# Editing a minibinder against an AraC-type domain

The target is a bacterial AraC-type arabinose-binding/dimerisation domain-containing protein.

Target sequence: MLVELGKYKNLSEKDISEILMKEGFKRVYVWEDYPGSYYPEHSHEFYSAHIVLEGEIKIKTSEGEFVFRKGDRFDVEKGEIHSAKIGPKGCRYIVGEK

Starting binder: GKTIEELVEEAREAMKAAIAEAAERGLFEAPEDDPSEEARLAQIRLQFPLIAQRVRAEAEERLESDDPDDIIEYFNRLAEVIQELFREYVASQ

Structure prediction before any mutation:
């Protein structure tokens, strides 16, 4: 799992979306999850990037448990098993899929 | 060609149909050994993104613009539609 902490803290949503598109992500959108939402262990058939805009999200993988906040990025590889728990204030983030 | 609004409405109908099909096939049902409301919501959250990703991939094929602003607008409008349908489905359970 690729991780970049704080790199996007001072960028606008549009700037971040354009960065992801230049990296080759073809579907780029904002997603917002309700406080306390839980996503059980799963994987995807695609590579995805996630950049946190507001709130926090906890991701658990075979490598450990990570908490991401505003300006943090985490990418999930095709087939990478993970679960997610949304923080008490929700989480709003940009997703890129390819 | 179709406008972004027309394409979004087509994707809305496709998503509604996909949700109905998944529900009919039992994909949102809680595990047999844990029939709790929390487990049922977790199952919906497991399946819904998979359905949504399929709908987004199909919607991408229909967009004929290469303009980054159009692409960003399109998928953000799709995300709004999908989140609305997700909320409505959860509320109906």
């Amino acid at each position: 799992m690729l991780v970049e902490l704080g790199k996007y803290k001072n960028l606008s949503e549009k700037d971040i979306s354009e960065i992801l598109m230049k990296e080759g992500f073809k579907r780029v959108y904002v997603w917002e999850d309700y406080p306390g939402s839980y996503y059980p262990e799963h994987s995807h058939e695609f590579y995805s990037a996630h950049i946190v805009l507001e709130g926090e999200i906890k991701i658990k993988t075979s490598e450990g448990e990570f908490v991401f906040r505003k300006g943090d990025r985490f990418d999930v590889e095709k087939g990478e098993i993970h679960s997610a728990k949304i923080g008490p204030k929700g989480c709003r983030y940009i997703v890129g899929e390819k | 060609g179709k406008t972004i609004e027309e394409l979004v409405e087509e994707a809305r109908e496709a998503m509604k149909a996909a949700i109905a099909e998944a529900a009919e096939r039992g994909l949102f049902e809680a595990p047999e050994d844990d029939p709790s409301e929390e487990a049922r919501l977790a199952q919906i959250r497991l399946q819904f993104p998979l359905i949504a990703q399929r709908v987004r991939a199909e919607a991408e094929e229909r967009l004929e613009s290469d303009d980054p602003d159009d692409i960003i607008e399109y998928f953000n409008r799709l995300a709004e539609v999908i989140q609305e349908l997700f909320r409505e489905y959860v509320a109906s359970q």

Every structure and outcome here is a computed prediction, not a laboratory measurement.

## 1. D69N

Against the starting design, D69N is predicted to leave binding about unchanged. On binder helix 3, D69 forms a salt bridge with target K14 but also sits near target E18, a like charge. Asparagine holds no steady contact, so the lost attraction and relieved repulsion may cancel. D69 stays.

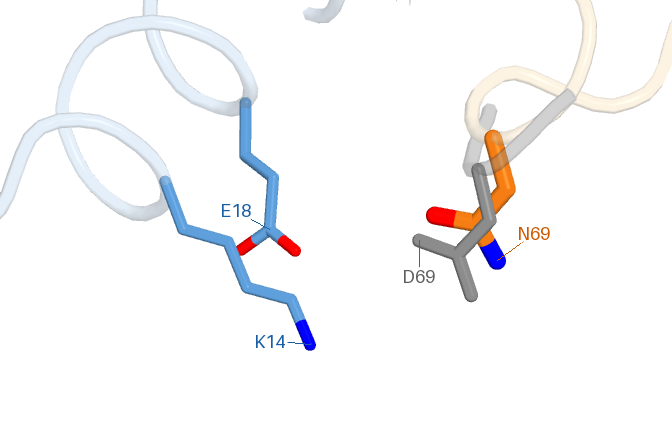
D69N beside target K14 and E18, with the old side chain gray, the new one orange and target residues blue. Dashes in these pictures mark polar contacts in a single prediction; a bond that most other predictions lack is treated as absent in the text.

## 2. F75Y

With F75Y in place, modelled engagement is far worse than with the best design so far. Either ring, projecting from helix 3, lies against target R27, so the contacts don't explain the drop. Perhaps the added hydroxyl is costly to bury.

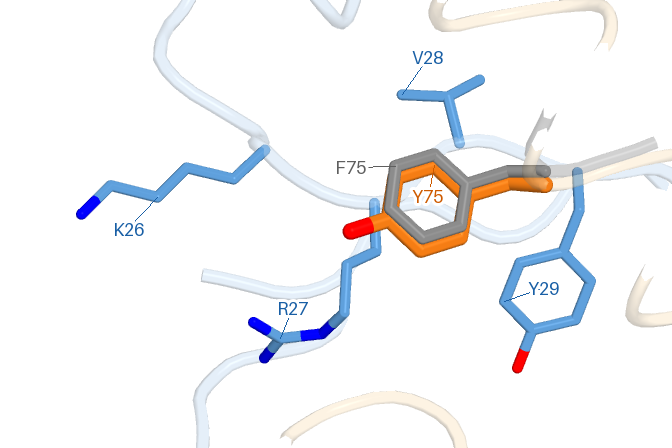
F75Y with target K26, R27, V28 and Y29.

## 3. L50Y, D69Y and A79W

Predicted affinity for the L50Y, D69Y and A79W mutant falls sharply. Binder L50 only grazes target S43 and D69 pairs with target K14, while A79 on helix 3 nestles against target Y29 and W31. The mutant has no reliable placement. Tryptophan may be too large here, though the edits cannot be separated.

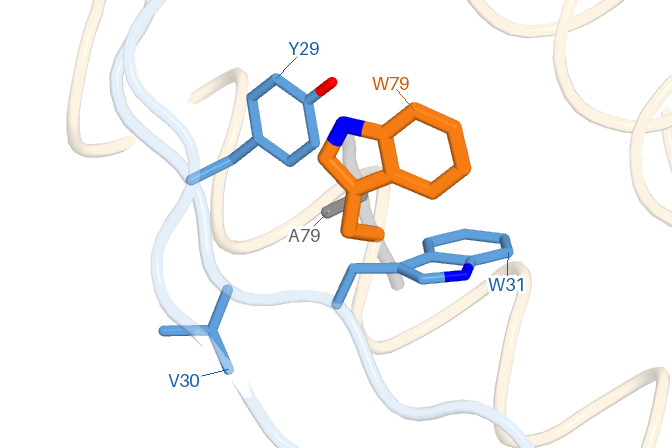
A79W with target Y29, V30 and W31.

## 4. A57G

Compared with the best design so far, A57G is predicted to make a much poorer binder. Both residues merely brush target R27, but elsewhere on helix 2, P49 loses its packing with target Y39 and E60 with target K26. Glycine's flexibility plausibly loosens the helix.

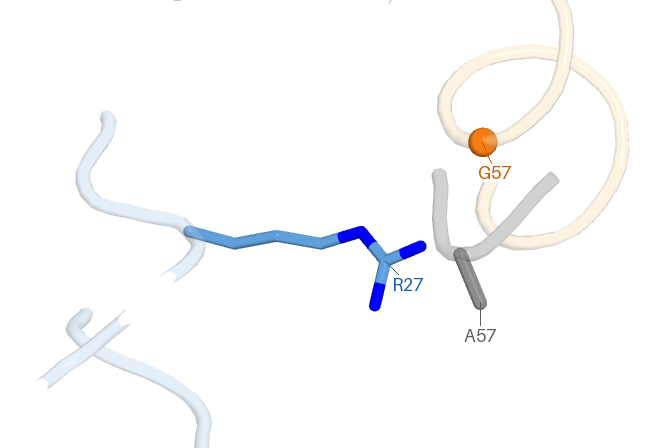
A57G near target R27.

## 5. A57T

Hmm, correction of order aside, this position returns below; the fifth mutant is Q83I.

With Q83I, the target is expected to be engaged far less well. Q83 on helix 3 rests on target W31 and hydrogen-bonds to the backbone of target E32. Isoleucine's side chain cannot make that bond, which may be why the mutant finds no dependable pose.

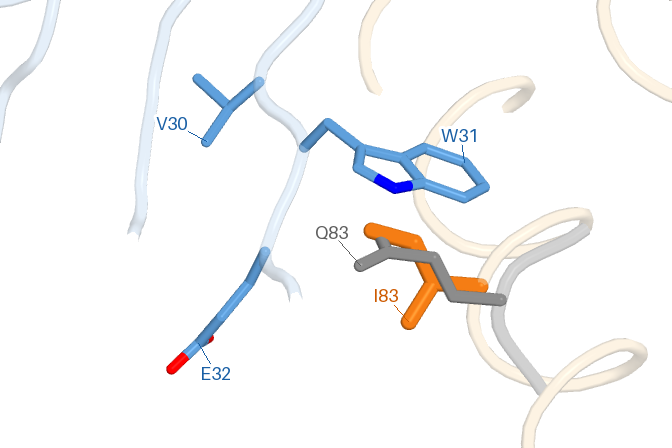
Q83I laid onto the earlier design's pose, with target V30, W31 and E32.

## 6. Q53R, E60W and A79L

Computed affinity drops steeply with Q53R, E60W and A79L, and the docking becomes uncertain. On helix 2, Q53 originally touches target F46 and E60 forms a salt bridge with target R27. The edits add positive charge, remove that bridging acid and enlarge the alanine facing target Y29 and W31. Any could contribute.

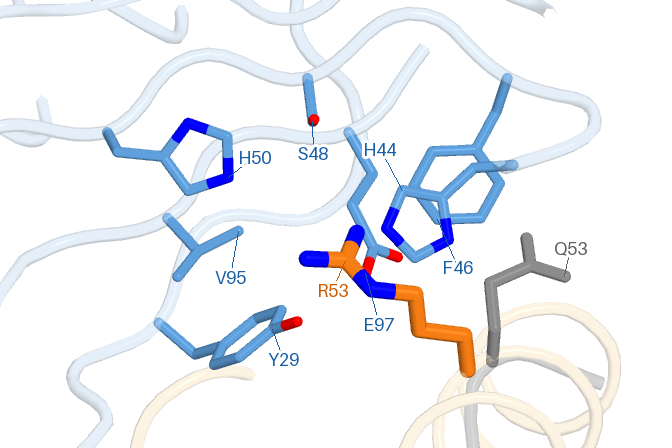
Q53R overlaid on the earlier pose, with target residues including Y29, F46 and E97.

## 7. I82L, Q83H and R87G

Together, I82L, Q83H and R87G are predicted to weaken the binder greatly. This end of helix 3 normally covers target W31 with I82 and Q83, and target Y34 with R87. No convincing complex remains, perhaps because the edits disturb both that packing and Q83's hydrogen bond.

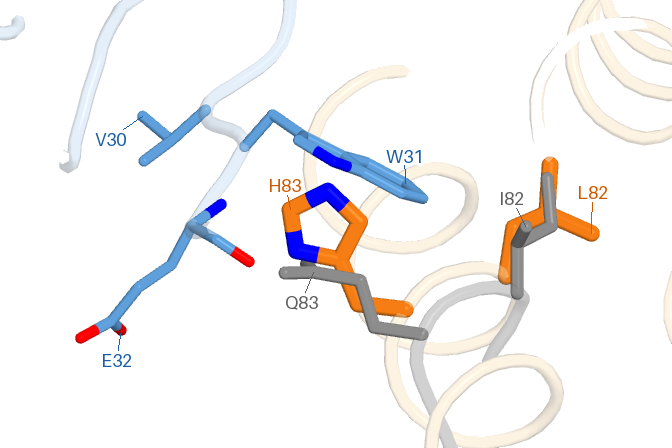
Q83H and I82L placed on the earlier pose, with target V30, W31 and E32.

## 8. A79M

With A79M alone, modelled engagement is far worse. Alanine's packing against target Y29 and W31 gives way to an uncertain pose. The helix seems to approach these rings too closely for a long side chain, consistent with the mutants carrying tryptophan or leucine here.

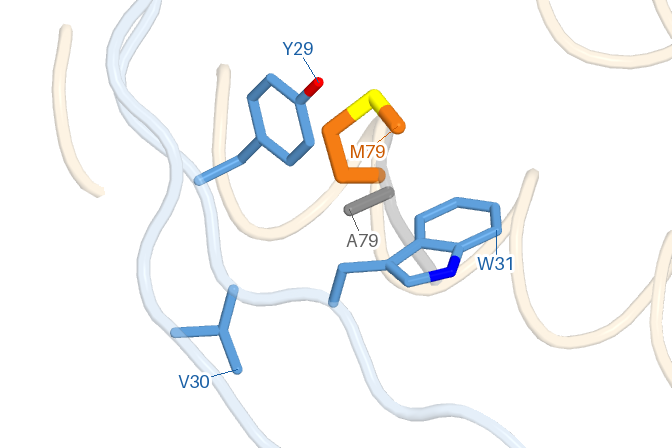
A79M beside target Y29, V30 and W31.

## 9. A57T

Predicted affinity for A57T stays about the same, and alanine is retained. Threonine likewise only skims target R27. Its tolerance suggests that glycine's problem is backbone flexibility rather than a specific contact.

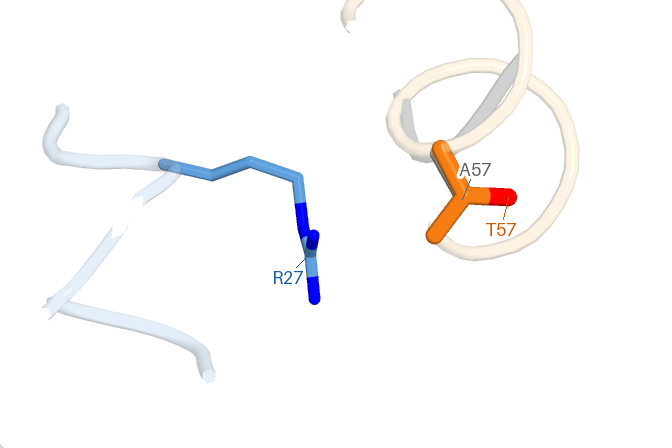
A57T near target R27.

## 10. I71L

Against the best design so far, I71L is predicted to improve binding, and it is carried forward. Both isomers reach from helix 3 to target M21. Elsewhere, binder D66 gains a salt bridge with target K26, binder F75 meets the same lysine, and binder N76 meets target Y29. Leucine's shape may let the helix settle better.

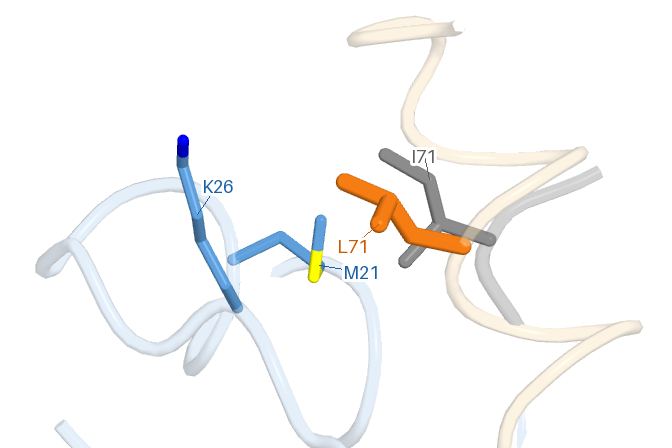
I71L with target M21 and K26.

## 11. R45P, L46D and I82V

With R45P, L46D and I82V, predicted engagement is far poorer, with no trustworthy pose. On helix 2, R45 had contacted target S37 and Y39, and L46 target P40 and H42. Proline may distort the helix, aspartate puts charge into a packing site, and valine shortens the reach toward target W31.

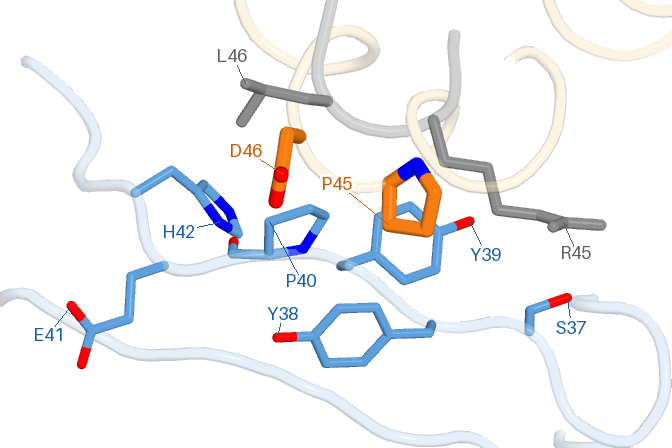
R45P and L46D overlaid on the earlier pose, with target S37 through H42.

## 12. R45N

Predicted affinity rises with R45N, which is kept. Arginine hydrogen-bonds to target S37, whereas asparagine bonds to the backbone of target Y38 and still leans on target Y39. A shorter, less flexible side chain may be cheaper to fix in place. The gain comes despite losing binder D66's salt bridge.

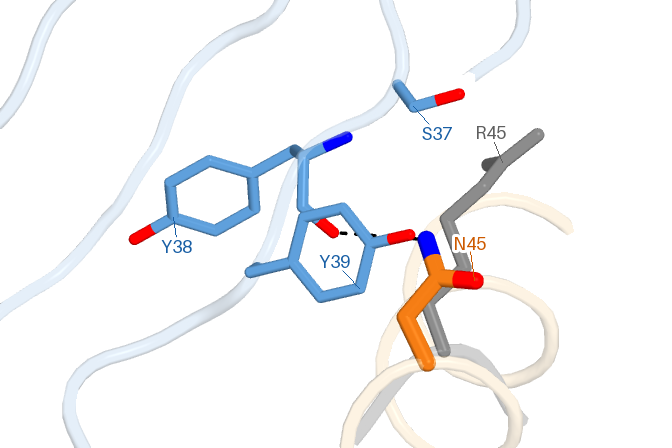
R45N with target S37, Y38 and Y39.

## 13. L50K, A52H and I72L

The combination of L50K, A52H and I72L is predicted to give a better binder, and all three are kept. Position 50 makes no lasting contact either way. On helix 2, H52 reaches target Y29 and W31, which alanine did not. On helix 3, L72 keeps target S17 and trades target M21 for K14 and V28. Meanwhile, binder R56 moves from target Y29 toward the like-charged R27. The new packing plausibly drives the gain, but no edit is isolated.

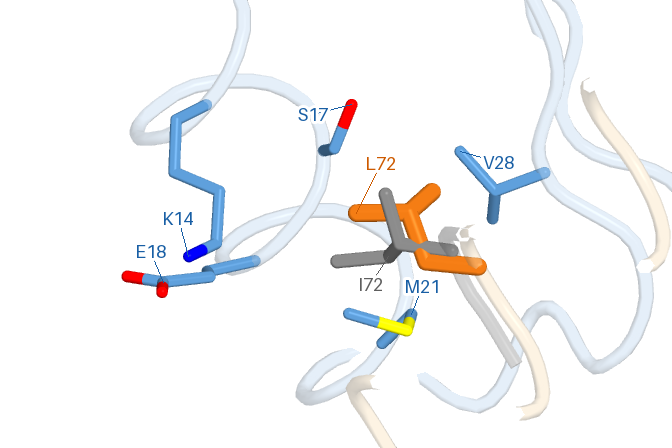
I72L with target K14, S17, E18, M21 and V28.

## 14. Q53L, L72E and F75W

With Q53L, L72E and F75W, computed engagement is far worse than with the best design so far, and no clear pose emerges. Binder Q53, which faced target F46, loses its polarity. Glutamate brings charge near target V28, and tryptophan adds bulk against target R27. Their separate costs are unknown.

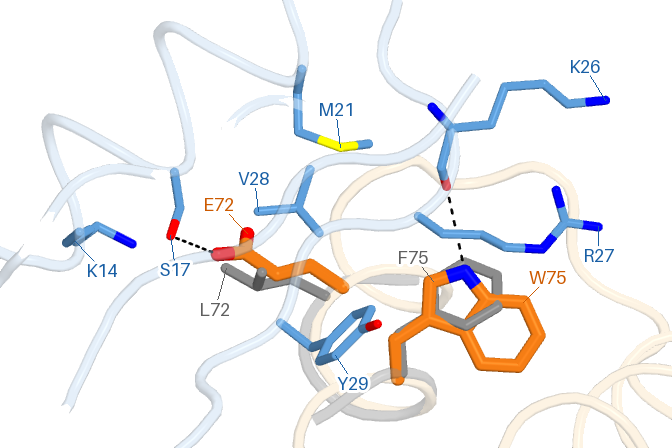
F75W and L72E with target residues including K14, S17, R27 and V28.

## 15. H52Y, Q53L and R56L

Predicted affinity falls a long way with H52Y, Q53L and R56L. Packing largely survives: Y52 meets target Y29 and W31, L53 target F46, and L56 target R27. However, binder R56's salt bridge to target E97 disappears, and binder D69 now sits near target E18. Poorer electrostatics is a reasonable, unproven explanation.

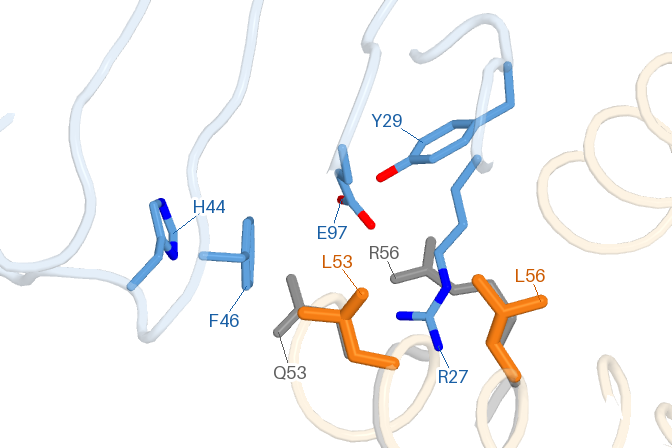
Q53L and R56L with target R27, Y29, H44, F46 and E97.

## 16. L46V, Q83S and R87L

Against the best design so far, L46V, Q83S and R87L are predicted to leave a much weaker binder, without a settled pose. Binder L46 had covered target P40 and H42, while R87 hardly reached target Y34. Binder Q83 had bonded to the backbone of target V30 and E32, a gap serine is probably too short to span.

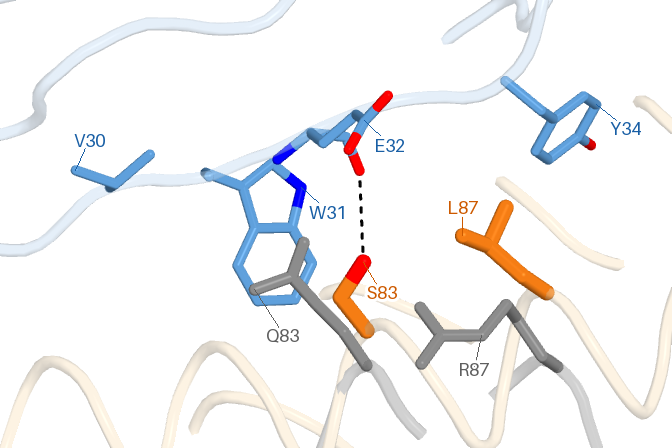
Q83S and R87L with target V30, W31, E32 and Y34.

## What this target wants

The best design overall carries R45N, L50K, A52H, I71L and I72L, and is predicted to bind far better than the start.

Final binder: GKTIEELVEEAREAMKAAIAEAAERGLFEAPEDDPSEEARLAQINLQFPKIHQRVRAEAEERLESDDPDDLLEYFNRLAEVIQELFREYVASQ

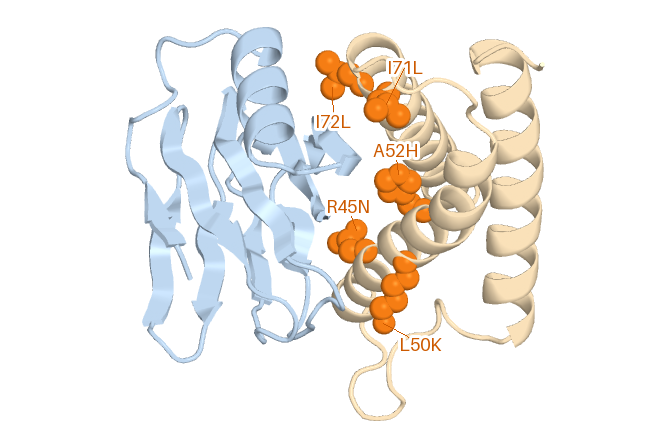
The final complex, with the target pale blue, the binder pale orange and side chains that differ from the start as orange spheres.

The predictions favor close packing around target Y29 and W31, supplied by a small A79 with H52 and I82 alongside. They also favor amide side chains that bond to the target's backbone: N45 to target Y38, N76 to target V30, and Q83 to target V30 and E32. Leucine suits binder positions 46, 71 and 72, and phenylalanine suits 75. Binder R56, E60 and D69 pair with target E97, R27 and K14 respectively, although the last bridge appears dispensable.

The single edits argue against bulk at binder position 79, a hydroxyl on the ring at 75, a hydrophobic replacement for Q83 and glycine at 57. The combined edits suggest, less firmly, avoiding proline in helix 2, acids at 46 or 72, and removal of the charge at 56.